Antibody Fv design against the LexA repressor from Bacillota

Target, LexA (residues written without a prefix): MHNILTKKQREVLEIIENLMNAKGFAPTVREIRDAVHLASVSTVYTHMEKLKEKGYITWEPSQPRTLRILKTAS

Starting Fv (heavy chain H: and light chain L:, each numbered sequentially): VH: QVQLPESGPRLVKPSETLSLTCSVSGESIANAHILWTWIRQHPGKGLEWIGNIDLIGETDYSPSLKTRLTISIDTSKNQFYLRLNSATAADTAVYYCARRRVVENDDGVLSAVLDVWGQGTTVTVSS VL: DIVMTQSPLSLPVTPGEPASISCRSSQSLQDSDGNNWLDWYLQKPGQSPQLLIYLASNRFSGVPDRFSGSGSGTYFTLKISRVEAEDVGVYYCMQNYEVSLTFGQGTKVEIK

Folding the sequences together gives this model.
């Protein structure tokens, strides 16, 4: 069971990985929204919660730029 | 039942600030899956999105209004607010607050939709 | 901003007959996964708008199955298979593709 993510969730995770690699630090939800081309930060946040539930990412809700990858898409 | 009554002055003089309150009842405003939204409807015209705010106070604004626009949120009062500075006659409209909530279709696609609207309040900008 | 253009602007209907409303966007609303970010709203007389359709073809909870949405890219259609008197009002399409949401100008459906 290598892939339990939806296509969009995998895309979001890959965008997070790419942004972290390019920036050298954690992206904001707004930066992820713009990179994945979604209209709403709440939709991005909901994808992130699903990724967290599946063990791929974590963050500190009260602090910016604390997003970490626990398990890569690949 | 979620309800979103709008309140505030119905008459605003030109150059003054238009200020409205949306009082959310039936659920907590502190929900990361929701964008709290302002929309207006001009006389004899269609709907115009003004902007939205999330539970931590981050906003998106209509480009045409952003220089005059402030949306804010007070989670302790379960309210969010609209301020539009330097009002003109063009700002005369019915103003709605709305809940933009993430829903999931049968294919697992997530979309943020305007599923609950307030009853609307008419604001007239006139001398 | 994405411009949304509806046709017709006025649609007189006879109850029991089908109705069709079109919506055209100034740019594609289709994402790389093939989803189309177009919603439909109905504002009945004296009421606030209510959601009918999201993602071009998905009926929102509680919406009767006589309402259906279709289309992709830049052209979308809302159909009512058998119009009922309660279906009168102004129908709006809205793009949900960009951060800055935009609505069509509305189609007024009324009994003739």
């Amino acid at each position: 069971m290598h892939n339990i993510l939806t296509k969009k969730q995998r895309e979001v995770l890959e965008i997070i990985e790419n942004l972290m690699n390019a920036k050298g630090f954690a992206p904001t939800v707004r930066e992820i929204r713009d990179a994945v081309h979604l209209a709403s930060v709440s939709t991005v946040y909901t994808h992130m919660e699903k990724l967290k539930e599946k063990g791929y990412i974590t963050w500190e809700p009260s602090q910016p730029r604390t997003l970490r990858i626990l398990k890569t898409a690949s | 039942q979620v309800q979103l009554p709008e309140s505030g002055p119905r008459l605003v003089k030109p150059s003054e600030t238009l200020s409205l309150t949306c009082s959310v009842s039936g659920e907590s405003i502190a929900n990361a899956h929701i964008l709290w939204t302002w929309i207006r409807q001009h006389p004899g015209k269609g709907l115009e999105w003004i902007g939205n705010i999330d539970l931590i106070g981050e906003t998106d604004y209509s480009p045409s209004l952003k220089t005059r626009l402030t949306i804010s949120i007070d989670t302790s009062k379960n309210q969010f607010y609209l301020r539009l500075n330097s009002a003109t006659a063009a700002d005369t409209a019915v103003y709605y607050c709305a809940r933009r909530r993430v829903v999931e279709n049968d294919d697992g696609v997530l979309s943020a939709v305007l599923d609950v609207w307030g009853q609307g309040t008419t604001v007239t900008v006139s001398s | 901003d994405i411009v949304m253009t509806q046709s017709p602007l006025s649609l007189p209907v006879t109850p029991g007959e089908p109705a069709s409303i079109s919506c055209r966007s100034s740019q594609s609303l289709q994402d790389s996964d093939g989803n189309n970010w177009l919603d439909w709203y109905l504002q009945k007389p004296g009421q606030s708008p209510q959601l009918l359709i999201y993602l071009a073809s998905n009926r929102f909870s509680g919406v009767p199955d006589r309402f259906s949405g279709s289309g992709s890219g830049t052209y979308f259609t809302l159909k009512i298979s058998r119009v009922e008197a309660e279906d009168v009002g102004v129908y709006y399409c809205m793009q949900n593709y960009e951060v800055s949401l935009t609505f069509g100008q509305g189609t007024k459906v009324e009994i003739k």

All structures here were computed rather than measured, so every effect on binding is a prediction.

Trial 1. L:D33S, in CDR-L1, was predicted to be severely damaging, and the starting design remained the incumbent. The aspartate had rested against K7 and formed salt bridges with K7 and K8, although it also lay near the like-charged E11. The serine variant could not be placed reliably on the target, so its contacts are unknown. Pairing with the lysines probably mattered more than any repulsion from E11.

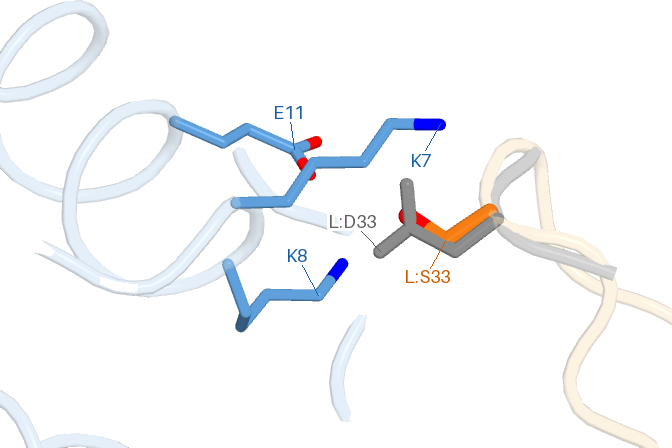
L:D33S overlaid on the earlier design's pose near K7, K8 and E11, with the old side chain gray, the new one orange and target residues blue. Throughout, dashed lines are the polar contacts of just the one model drawn; only those that persist from model to model count as bonds in the text.

Trial 2. H:L110Q, in CDR-H3, was also predicted to be severely damaging and was dropped. The leucine had lain against T46, H47 and K50 on a target helix, whereas the glutamine variant gave no dependable binding geometry. These target residues are polar, but their methyl group, ring face and aliphatic stem can accommodate a hydrophobic partner. An amide may have been too costly to bury there.

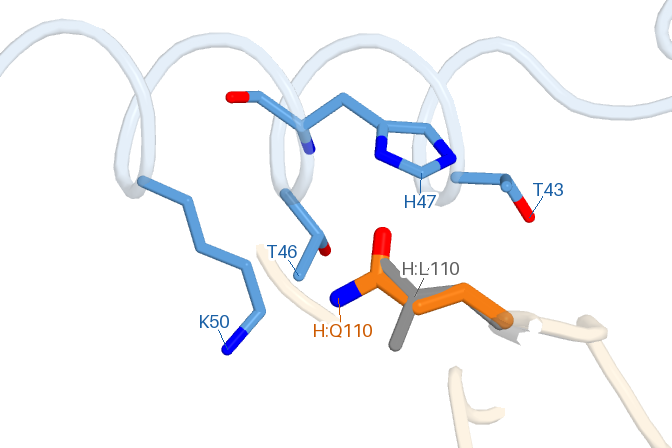
H:L110Q overlaid on the earlier design's pose beside T43, T46, H47 and K50.

Trial 3. H:R100N, in CDR-H3, was predicted to be advantageous and became the incumbent. The arginine had only grazed A39 and S40, and the asparagine only grazed S42. Elsewhere, H:I56 came to rest against S62, while H:H33 lost its hydrogen bond to E49 and L:D33 its packing against K7. This exchange does not clearly explain the gain. Removing a bulky, unpaired positive charge may have helped against a site rich in basic residues.

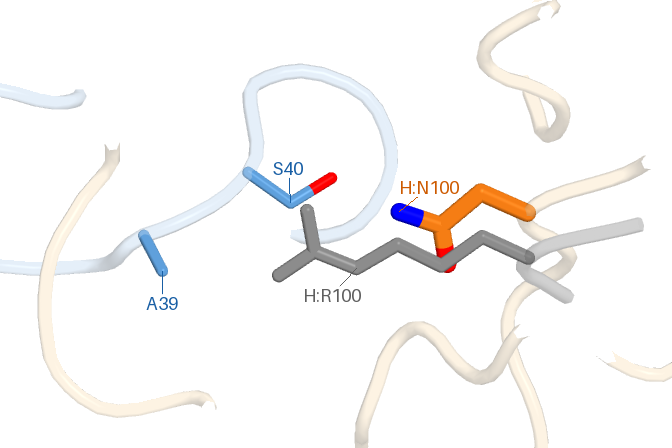
H:R100N shown with A39 and S40.

Trial 4. The CDR-H2 mutation H:T59N was predicted to be tolerated, with no appreciable gain, and the incumbent stood. Threonine and asparagine each made only marginal contact with R30, so exchanging one small polar side chain for another apparently mattered little.

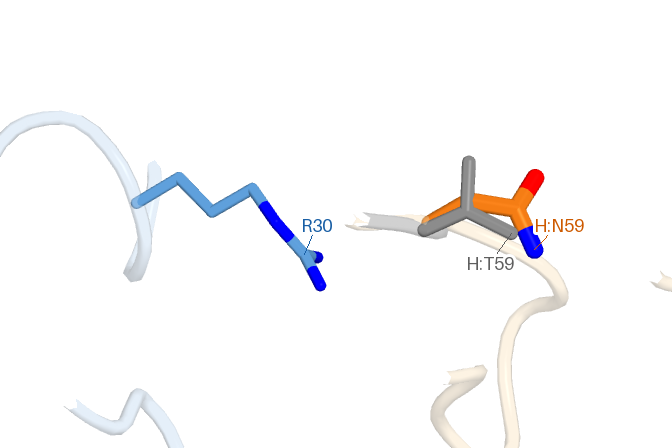
H:T59N shown with R30.

Trial 5. Predicted to be neutral, H:S111D in CDR-H3 was not carried forward. Both side chains only skimmed T43, and the new carboxylate found no charged partner. H:L55 gained packing against P61 and S62, and H:V102 against T43, but these extra contacts brought no net benefit.

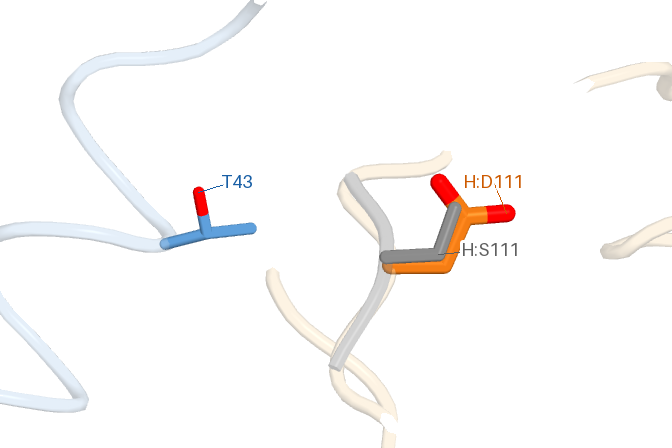
H:S111D shown with T43.

Trial 6. H:A32I, in CDR-H1, was predicted to be advantageous and joined H:R100N in the incumbent. Alanine had reached only Y45. Isoleucine kept that contact and extended to E49 and the loop residue P61, while H:D54 also settled against Y45. The larger hydrophobic side chain probably filled space that alanine had left open, among the tyrosine ring, the proline ring and the glutamate's methylene groups.

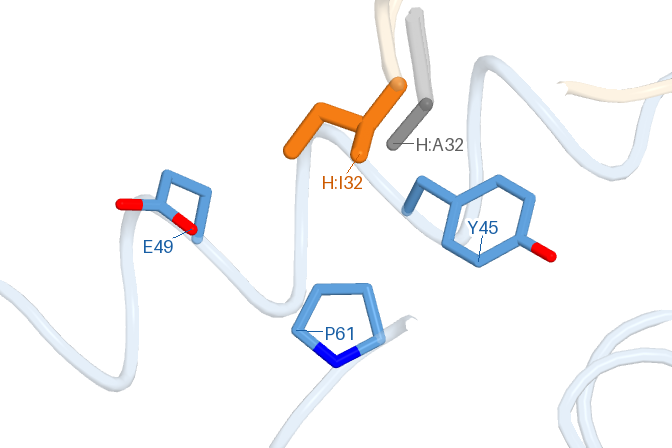
H:A32I shown with Y45, E49 and P61.

Trial 7. In CDR-H2, H:D54I was predicted to be damaging, and the aspartate was retained. It had formed a salt bridge with R30 and both hydrogen bonded to and packed against Y45. Isoleucine lay against V41, S42 and Y45 but could make neither polar interaction. H:T59 gained a backbone hydrogen bond to R30, yet H:I32 lost its packing against E49 and P61, and H:L35 against V41. The new hydrophobic contacts apparently could not repay the lost polar bonds and the disturbance to CDR-H1.

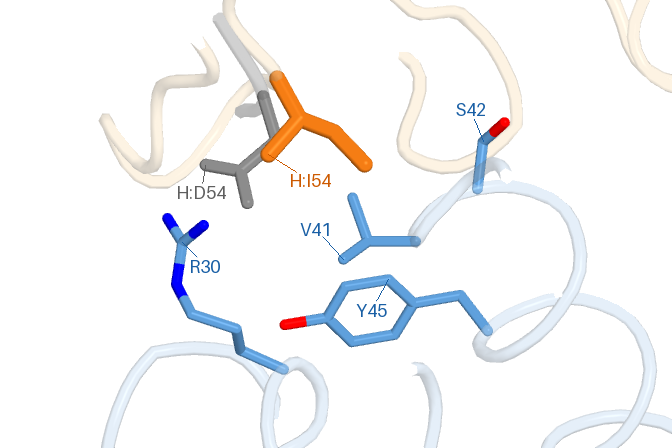
H:D54I shown with R30, V41, S42 and Y45.

Trial 8. H:L110R was predicted to be severely damaging and left the incumbent in place. Leucine's fit against T46, H47 and K50 gave way to a complex too uncertain to interpret. A positive charge near K50 could have been unfavorable, but uncharged glutamine had also fared very poorly. The simpler inference from both mutations was that this patch needed a compact hydrophobic side chain.

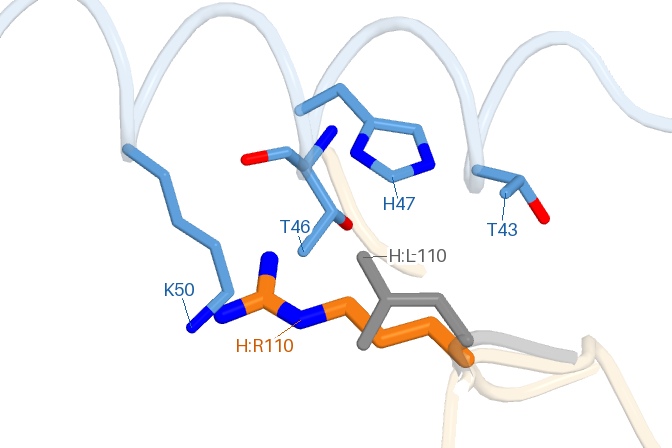
H:L110R overlaid on the earlier design's pose beside T43, T46, H47 and K50.

Trial 9. L:E98N, in CDR-L3, was predicted to be tolerated but offered no reason to replace the incumbent. Glutamate and asparagine both sat at the fringe of A39. Unlike L:D33, this acid had no salt bridge to the target, which may be why its charge was dispensable.

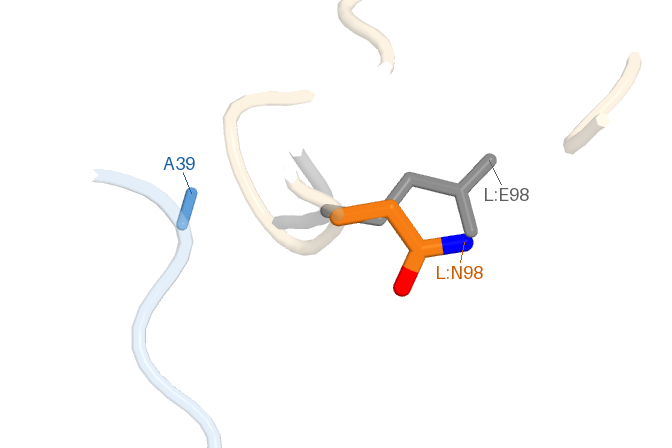
L:E98N shown with A39.

Trial 10. For L:N96P, also in CDR-L3, the prediction was neutral, and the mutation was set aside. The residue made only slight contact with A39 before and after. The loop seemed to accept proline's backbone constraint, and the loss of packing between L:W37 and L38 carried no evident net cost.

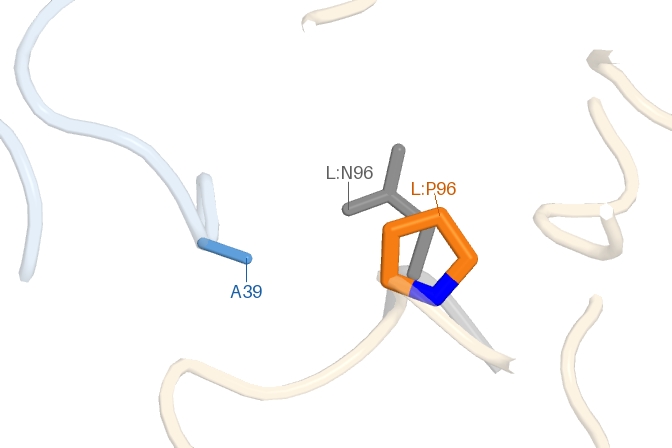
L:N96P shown with A39.

Trial 11. H:I34L, in CDR-H1, was predicted to be tolerated and was not adopted. Both isomers merely brushed S42, so moving the side-chain branch changed little at the interface. The neighboring H:L35 lost its packing against S40 without apparent penalty.

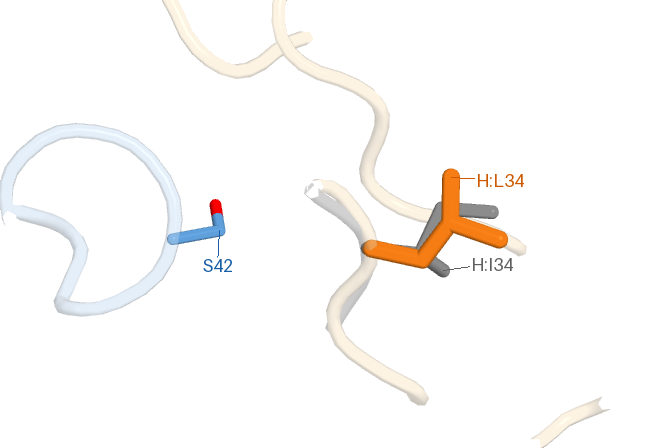
H:I34L shown with S42.

Trial 12. The same exchange in CDR-H2, H:I56L, was likewise predicted to be neutral, leaving the incumbent unchanged. Isoleucine had rested on S62, and leucine reached both P61 and S62. As in trial 5, more contact with this target loop was not enough to improve the design.

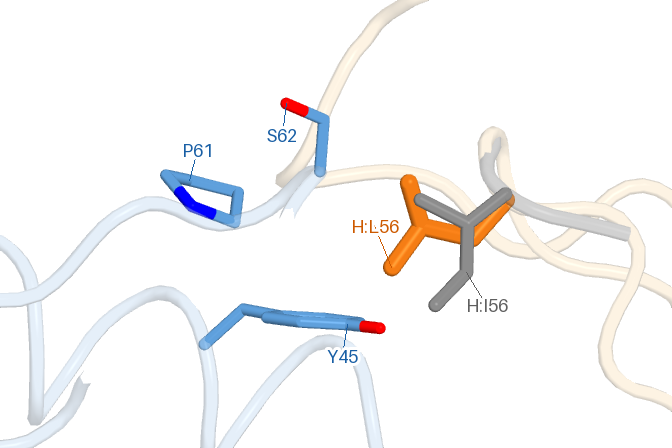
H:I56L shown with Y45, P61 and S62.

Trial 13. H:L35T, in CDR-H1, was predicted to be advantageous and entered the incumbent alongside H:A32I/H:R100N. Leucine had packed against S40 and V41, whereas threonine only lightly touched S40, V41 and S42. Because direct contact diminished, the contacts alone do not explain the gain. A smaller, more polar residue may have relieved crowding or better suited the serines where this target loop enters a helix.

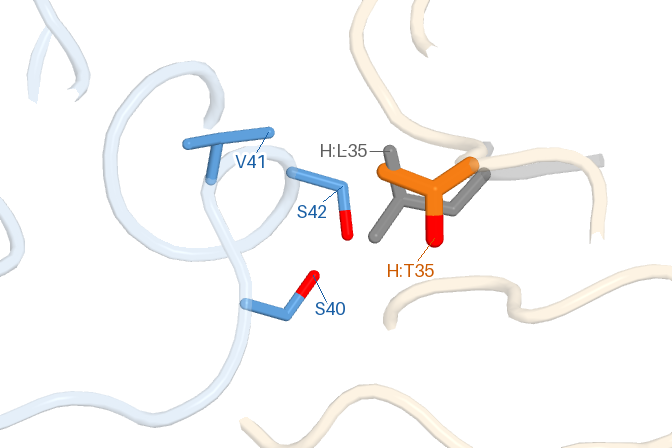
H:L35T shown with S40, V41 and S42.

Trial 14. L:Y97H, in CDR-L3, was predicted to be tolerated, and without a gain it was not kept. Each ring made only glancing contact with H37 and A39. Together with trials 9 and 10, this suggested that L:N96 through L:E98 contributed little through direct contact.

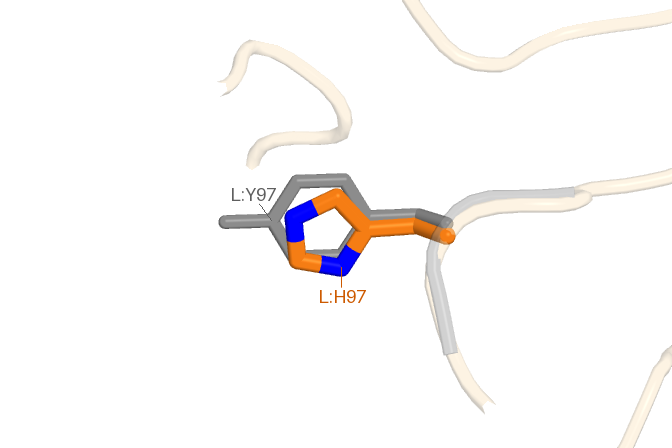
Close-up of L:Y97H, with no target residue near enough to be drawn.

Trial 15. H:V102I, in CDR-H3, was predicted to be damaging, so the incumbent kept its valine. Valine had fitted against S42 and T46, while isoleucine lay against S42 and T43. H:L110 also lost its packing against K50, and L:W37 against L38. The added carbon may have shifted CDR-H3 along the helix and loosened the sensitive H:L110 contact.

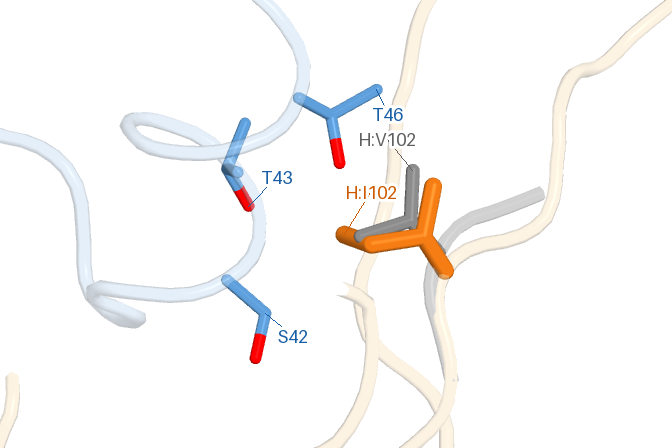
H:V102I shown with S42, T43 and T46.

The best design was the incumbent from trial 13, H:A32I/H:L35T/H:R100N. It was predicted to be far better than the starting Fv, and its interface was modeled with confidence.

Final Fv: VH: QVQLPESGPRLVKPSETLSLTCSVSGESIANIHITWTWIRQHPGKGLEWIGNIDLIGETDYSPSLKTRLTISIDTSKNQFYLRLNSATAADTAVYYCARNRVVENDDGVLSAVLDVWGQGTTVTVSS VL: DIVMTQSPLSLPVTPGEPASISCRSSQSLQDSDGNNWLDWYLQKPGQSPQLLIYLASNRFSGVPDRFSGSGSGTYFTLKISRVEAEDVGVYYCMQNYEVSLTFGQGTKVEIK

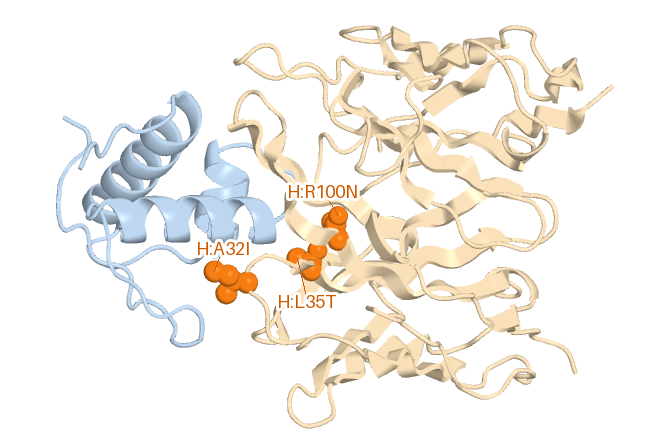
The whole final complex, with LexA pale blue, the Fv pale orange and side chains that differ from the start as orange spheres.

Against LexA, the predictions favored closely fitted hydrophobic side chains along the helix running from V41 to K50. H:L110 covered T46, H47 and K50, H:V102 fitted S42 and T46, and H:I32 spanned Y45, E49 and P61. H:H33 added hydrogen bonds to T46 and, in the final model, again to E49. H:L55 on Y45, H:I56 on S62, L:W37 on L38 and L:V99 on R33 and A39 completed the packing. Of these supporting positions and H:H33, only H:I56 was mutated.

The predictions also favored acids opposite the target's basic residues: L:D33 at K7 and K8, and H:D54 at R30, where it also bonded to Y45. H:E58 paired with R30 and H:D60 with both R30 and R33, though neither was tested. Near A39 through S42, smaller neutral polar residues were preferred, as with H:T35 and H:N100.

The changes to avoid, on these predictions, were removing the charge of L:D33 or H:D54, placing a long polar or positive side chain at H:L110, and enlarging H:V102. Mutations along the edge of CDR-L3 and extra contact with P61 and S62 from CDR-H2 offered no predicted gain.